# Redesigning a minibinder for a PemK/MazF toxin

The target is a type II toxin-antitoxin system PemK/MazF family toxin from a Gemmatimonadales bacterium.

Target sequence: MSLDRGEIYLVSPPPGKDPKRSRALVVVSRQTLCDSKADKVICAPINSEADGRSTEVAVGVEDGLKHKSVVNCDQLVLVEKSRLNNYLGSLSSKKLAVLRDALRIALDVE

Starting binder: DETDEGLLKALKSSKDNPLLFAMTAENLVTRRMKKNGASSEDRRAVRAAFGELEEKIEEAQAAAQ

This is the structural model for those sequences.
Amino acid sequence: MSLDRGEIYLVSPPPGKDPKRSRALVVVSRQTLCDSKADKVICAPINSEADGRSTEVAVGVEDGLKHKSVVNCDQLVLVEKSRLNNYLGSLSSKKLAVLRDALRIALDVE
Amino acid sequence: DETDEGLLKALKSSKDNPLLFAMTAENLVTRRMKKNGASSEDRRAVRAAFGELEEKIEEAQAAAQ
Repeated sequence: MSLDRGEIYLVSPPPGKDPKRSRALVVVSRQTLCDSKADKVICAPINSEADGRSTEVAVGVEDGLKHKSVVNCDQLVLVEKSRLNNYLGSLSSKKLAVLRDALRIALDVE
Repeated sequence: DETDEGLLKALKSSKDNPLLFAMTAENLVTRRMKKNGASSEDRRAVRAAFGELEEKIEEAQAAAQ
């Protein structure tokens, strides 16, 4: 299985947690980490409602989602690669550039 | 499958928005490639080609204002 930065996956909640619906996540880790033996990568969740922040990236049906949504770069999570098995789609090159800027703002880097 | 149906509908509804059309096509093509076992290298090459197309569309739109 290959894993690329910018790919969107539908991930079920861990067993034993409050039942919640699956959540769409976008892989944001660098490609060399995705390709490595590391068992986890960093993802940003996709939320159905926007707060209007510069750290949000607009996504929608063009990205493989059911409706308009946003990537929330302020709520990065660590996710086991083994749970990234329900592939929905990939961000376009244009949206990857927007994601890069949103992550820089969220993490206060150059 | 359901995601493929959604992407095809999005492609049809974006025909009057060239940038959105190109981005949707990029996703549809690369999604099909991944499901058919295409390598990450080949998928990235296709994404790069679509990225160039998307850039040219934006340049043309800016020039036309």

All structures and binding outcomes here are computed by a model, not measured.

## E41A

Does the binder need the glutamate at position 41, in helix 3? With E41A, predicted binding is about the same. Neither Glu41 nor alanine makes steady contact with the target, which probably explains the tolerance, although binder Ser40 loses its hydrogen bond to target Ser2. The starting design remains the running best.

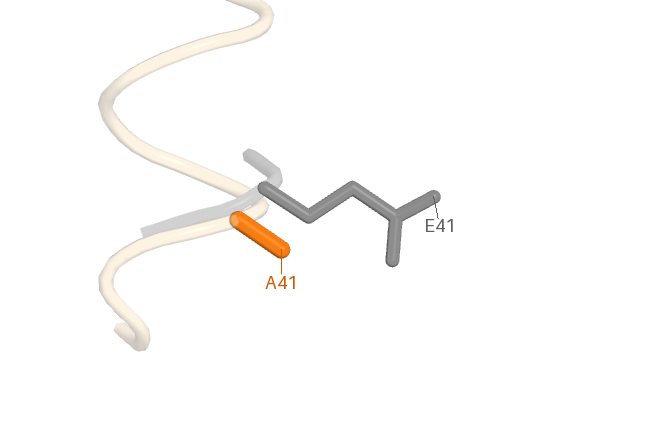
E41A, with no target residue close enough to draw; close-ups show old side chains in gray, new ones in orange and target residues in blue. The close-ups each come from a single predicted structure, whose polar contacts are dashed; the discussion ignores those that don't recur across predictions.

## T24G

What happens when T24G removes a side chain from helix 2? The variant is predicted to bind worse. Thr24 rests against target Glu62, which glycine hardly reaches. Glycine also favors helices poorly, so the cost may be partly structural.

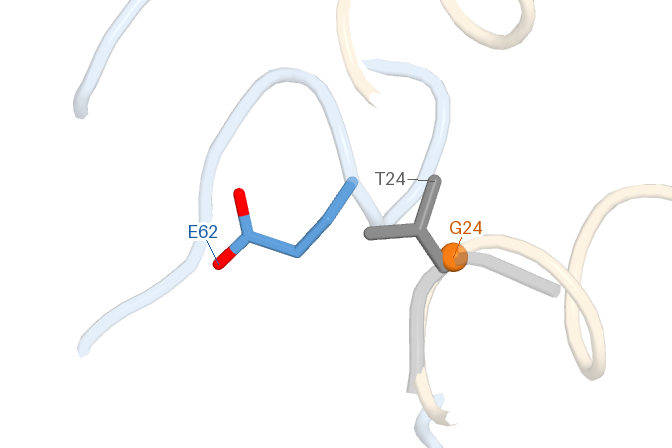
T24G beside target Glu62.

## S40Y, E54R and E58R

How does helix 3 take S40Y, E54R and E58R together? Predicted binding is far worse, and the model cannot place the binder reliably. In the running best, Ser40 hydrogen-bonds to target Ser2 and Asp4, Glu54 to the backbone of target Lys94, and Glu58 forms a salt bridge with that lysine. Arginines could repel Lys94, though the bulky tyrosine may share the blame.

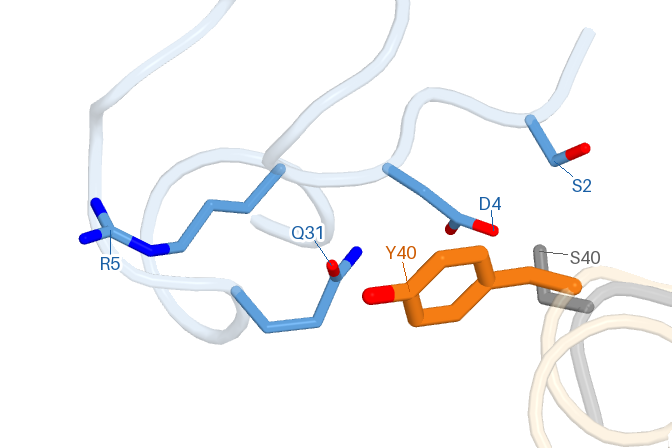
S40Y laid onto the earlier pose, near target Ser2, Asp4, Arg5 and Gln31.

## R43H

Can histidine stand in for arginine in helix 3? R43H is predicted to bind worse, with an uncertain pose. Arg43 forms salt bridges with target Asp4 and Glu7 and a hydrogen bond with Ser2. Shorter and mostly neutral, histidine is probably a poor partner for this acidic patch.

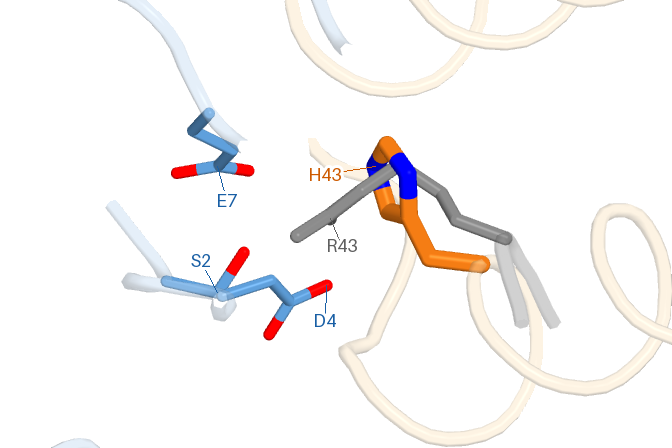
R43H with target Ser2, Asp4 and Glu7.

## T30S

Does trimming a methyl group from helix 2 matter? T30S leaves predicted binding essentially unchanged, and the running best stands. Thr30 only grazes target Ser90, while serine grazes Ser90 and Tyr87, so there seems little to lose. Binder Arg47 gives up its salt bridge to target Asp4 at no evident cost.

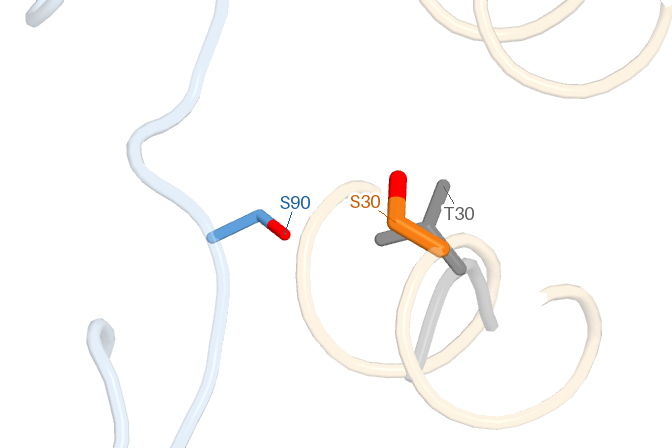
T30S next to target Ser90.

## T30F, E54Y and E55D

What do T30F in helix 2 and E54Y and E55D in helix 3 do together? This variant is predicted to bind better and becomes the running best.

Phe30 packs against target Asp4 and Ser90, where threonine made only glancing contact with Ser90. Tyr54 trades a hydrogen bond to the backbone of target Lys94 for packing against Ser93 and Lys94. Position 55 has no steady contact before or after. The broad rings plausibly cover more target surface, but no swap is tested alone.

Other contacts rearrange too. Binder Lys34 gains a hydrogen bond to target Tyr9 and binder Arg47 one to the backbone of target Leu91, while binder Ser40 loses its bonds to the target.

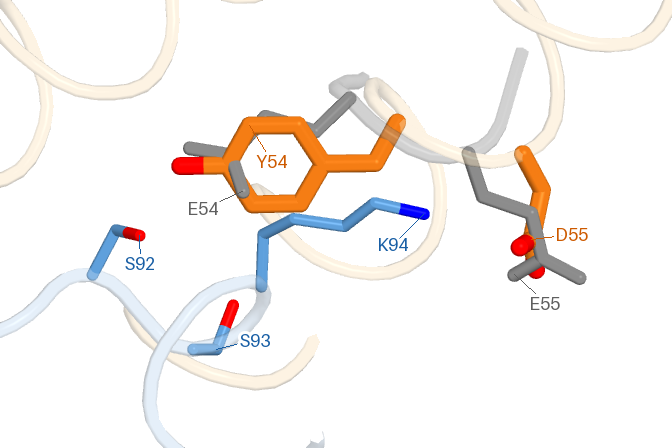
E54Y and E55D near target Ser92, Ser93 and Lys94.

## E2Q, E26Y and R47K

What if each helix takes a swap, with E2Q, E26Y and R47K? The model predicts far worse binding and finds no dependable pose. Glutamine lacks the charge for Glu2's salt bridge to target Lys66. Tyrosine may not fit where Glu26 hydrogen-bonds to the backbone and side chain of target Ser93, and lysine may miss Arg47's bond to the target's Leu91 backbone. Their effects cannot be separated.

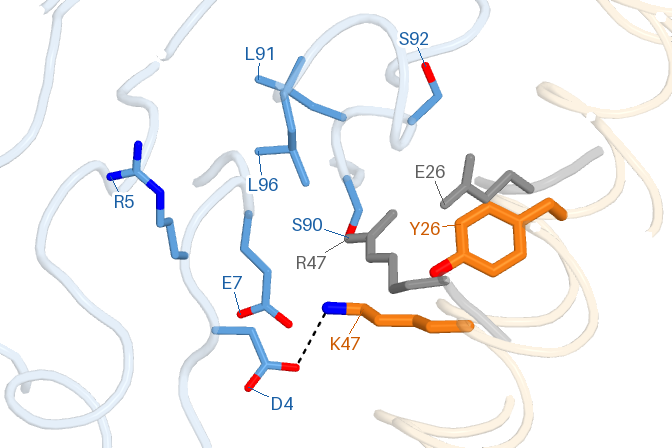
R47K and E26Y near target Asp4, Arg5, Glu7, Ser90, Leu91, Ser92 and Leu96.

## R47S and F50V

How do two smaller residues in helix 3, R47S and F50V, fare? They are predicted to bind worse. Ser47 loses arginine's hydrogen bond to the target's Leu91 backbone, and both new residues merely brush target Ser93. Phe50 has no steady target contact but may support its neighbors: binder Glu26 loses its packing and side-chain hydrogen bond with Ser93 in this variant.

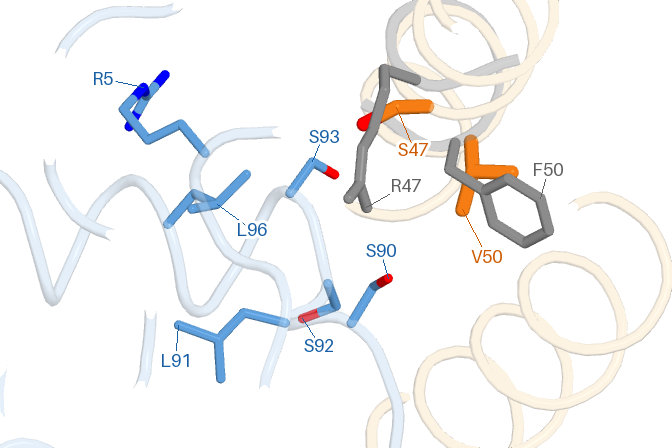
R47S and F50V near target Arg5, Ser90 through Ser93, and Leu96.

## L20F, E26I and R43T

What comes of L20F and E26I in helix 2, plus R43T in helix 3? Predicted binding is far worse, and the pose shifts. Phe20 still leans on target Glu62, as leucine does. But Ile26 loses the hydrogen bonds to target Ser93, Thr43 loses the salt bridge to target Asp4, and binder Met23 slips off target Lys94 and Lys95. Removing those polar anchors is a likely cause.

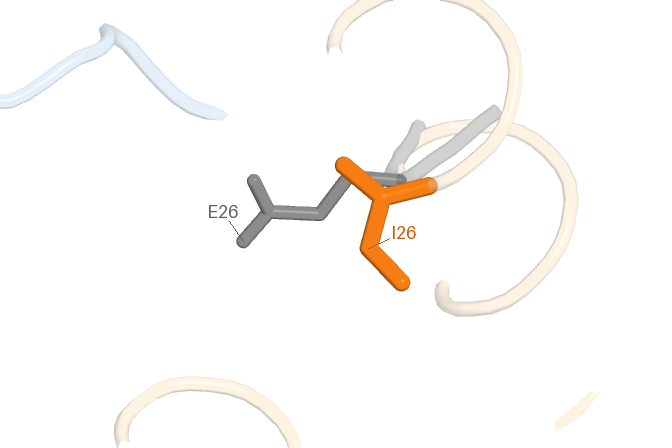
E26I with the old binder laid onto the new pose, and no target residue close enough to draw.

## K34E and F50N

How does the binder respond to K34E in helix 2 with F50N in helix 3? It is predicted to bind far worse, and its placement becomes unreliable. Lys34 forms a salt bridge with target Glu7, hydrogen-bonds to Tyr9 and the Ser2 backbone, and packs against Met1 and Tyr87. Glutamate would probably repel Glu7, while polar Asn50 may unsettle the binder's own packing.

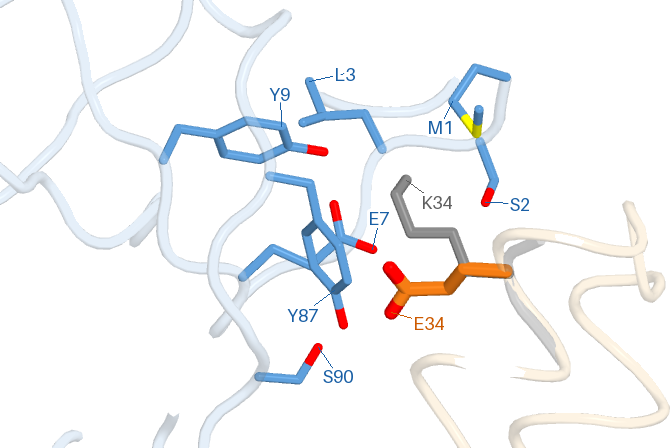
K34E laid onto the earlier pose, among target Met1, Ser2, Leu3, Glu7, Tyr9, Tyr87 and Ser90.

## L20A

Is alanine enough at position 20 in helix 2? On its own, L20A makes predicted binding far worse. Leu20 packs against target Glu62, and alanine makes no steady contact. Glutamate has a nonpolar stem beneath its charge, and covering it may be leucine's contribution.

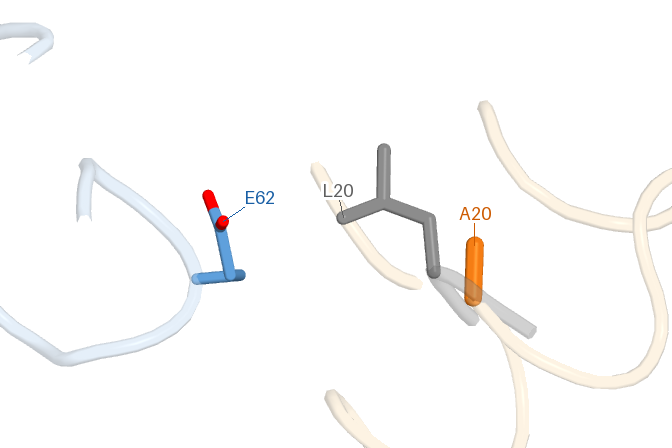
L20A beside target Glu62.

## T3I

What does T3I do near the start of helix 1? It is predicted to bind far better and takes over as the running best. Thr3 packs against target Gly64; isoleucine keeps that contact and also reaches Leu88. Replacing a hydroxyl with a larger hydrocarbon group likely suits this nonpolar neighbor. Binder Arg31 also settles against target Gly89, while binder Phe30 leaves target Asp4.

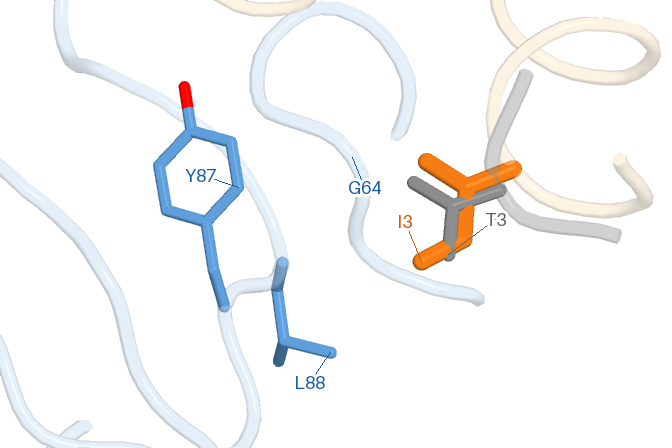
T3I with target Gly64, Tyr87 and Leu88.

## N27R, R31L and R47M

Where do N27R and R31L in helix 2, with R47M in helix 3, lead? The prediction is far worse binding, with no trustworthy pose. All the original residues hydrogen-bond to target backbone: Asn27 at Glu62, Asp63 and Ser90, Arg31 at Leu88, and Arg47 at Leu91. Leucine and methionine side chains cannot donate such bonds, and arginine may be too long for asparagine's place.

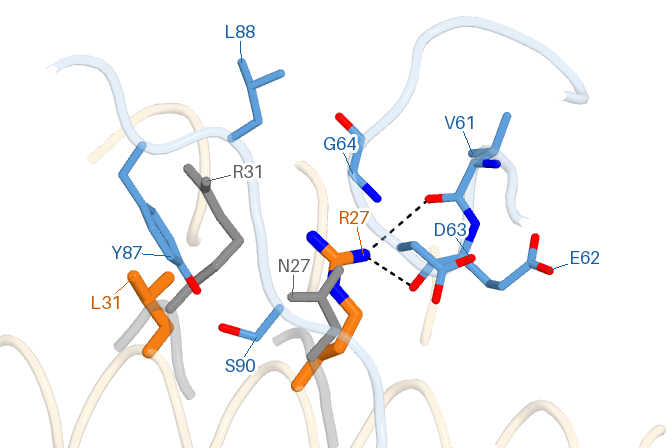
N27R and R31L near target Val61 through Gly64, Tyr87, Leu88 and Ser90.

## A10V and K15A

What about A10V in helix 1 with K15A in the following loop? The pair is predicted to bind better, giving a new running best. Ala10 has only slight contact with target Val61, whereas valine packs against it. Position 15 makes no steady contact either way, so the nonpolar pairing is the likelier explanation, though it is not isolated. Binder Thr24 stops packing against target Glu62, suggesting that contact is dispensable here.

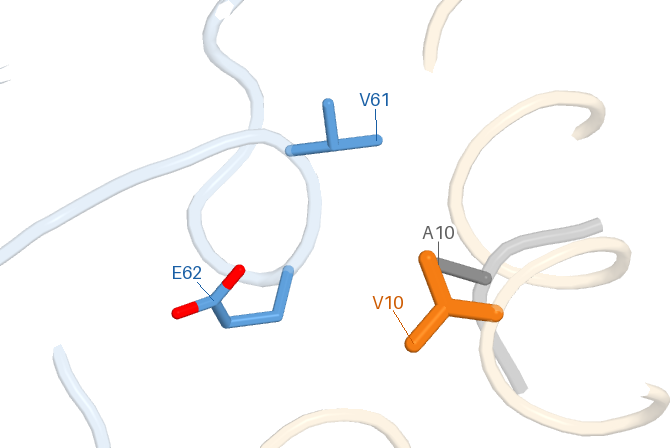
A10V beside target Val61 and Glu62.

## I3L, G6I and R31E

How do I3L and G6I in helix 1 combine with R31E in helix 2? Together they are predicted to bind far worse. Leu3 loses isoleucine's contacts with target Gly64 and Leu88, and Ile6 loses even glycine's faint touch on Val61. Glu31 still packs against target Tyr87 but loses Gly89 and the hydrogen bond to the Leu88 backbone. Binder Leu7 and Val10 also lose their packing, suggesting that helix 1 sits less snugly.

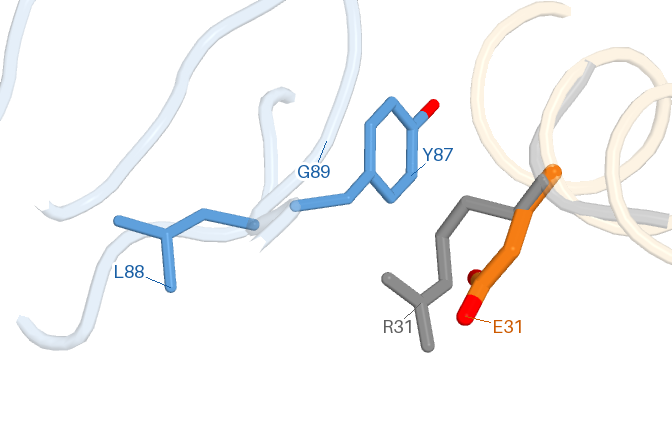
R31E with target Tyr87, Leu88 and Gly89.

## E26G and R47M

What follows from pairing E26G in helix 2 with R47M in helix 3? Binding is predicted to be far worse, and the model cannot settle on a pose. Neither replacement has a side chain able to reproduce the hydrogen bonds from Glu26 to target Ser93 or from Arg47 to target Leu91. Glycine may also loosen the helix.

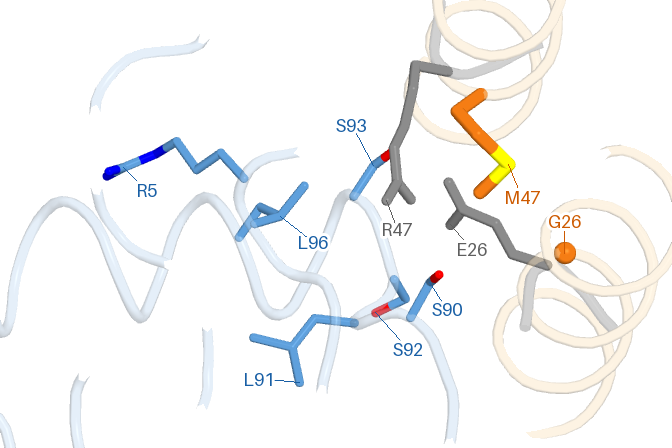
R47M and E26G laid onto the earlier pose, near target Arg5, Ser90 through Ser93, and Leu96.

## V10L

Does a longer side chain at position 10 make a difference? V10L is predicted to bind about as well, so the running best keeps valine. Leucine retains the packing against target Val61 and adds Glu62. The contacts do not explain why the extra reach brings no gain.

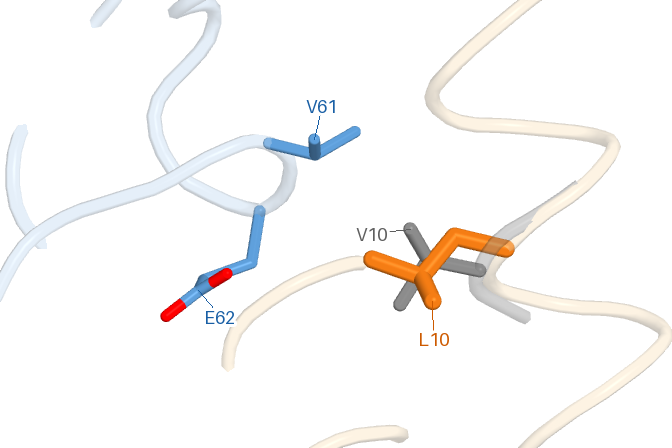
V10L beside target Val61 and Glu62.

## I3T and G6Y

What is the effect of I3T with G6Y in helix 1? This step is predicted to bind worse. Tyr6 packs against target Val61, which glycine only skims, but Thr3 scarcely touches target Gly64 and Leu88. Binder Phe30 and Arg31 also lose packing against target Ser90 and Gly89, respectively. Given the earlier T3I result, losing isoleucine probably outweighs anything tyrosine adds.

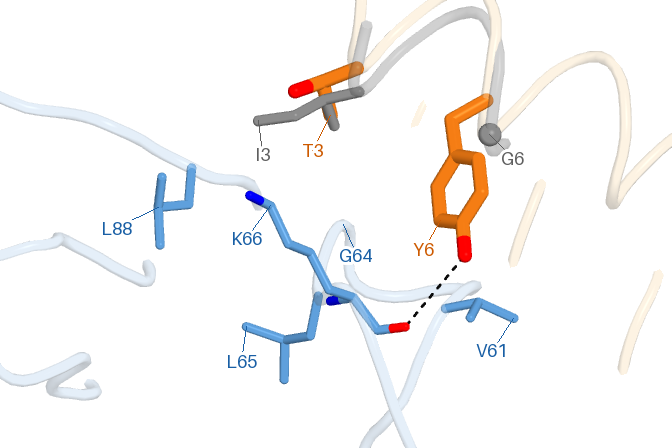
I3T and G6Y near target Val61, Gly64, Leu65, Lys66 and Leu88.

## The resulting design

The best design carries T3I, A10V, K15A, T30F, E54Y and E55D. It is predicted to bind far better than the starting binder, with a confidently modelled interface.

Final sequence: DEIDEGLLKVLKSSADNPLLFAMTAENLVFRRMKKNGASSEDRRAVRAAFGELYDKIEEAQAAAQ

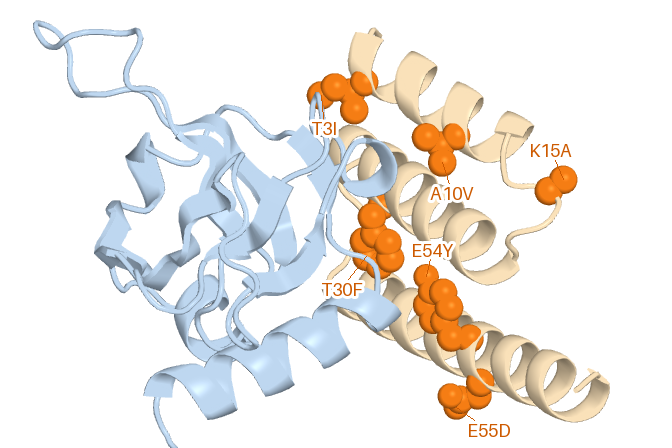
The final complex, with the target in pale blue, the binder in pale orange and changed side chains as orange spheres.

## What this target wants from a binder

The predictions favor nonpolar side chains along the target's Val61 to Gly64 stretch and nearby Leu88. Binder Ile3 and Leu20 have the clearest support, each from a single swap. Leu7 packs here too, and valine or leucine serves at position 10.

Along target Ser90 to Lys95, they favor packing from binder Met23 and the aromatic Phe30 and Tyr54, with Glu58 opposite target Lys94. Binder Glu26, Asn27, Arg31 and Arg47 supply hydrogen bonds to the target's backbone and appear worth keeping, although they are only ever changed alongside other residues. Near target Asp4 and Glu7, long, positive side chains are favored, as in binder Arg43 and Lys34.

The predictions argue against shrinking Ile3 or Leu20, putting glycine at position 24, stripping out the hydrogen-bonding side chains, or placing like charges opposite target Glu7 and Lys94.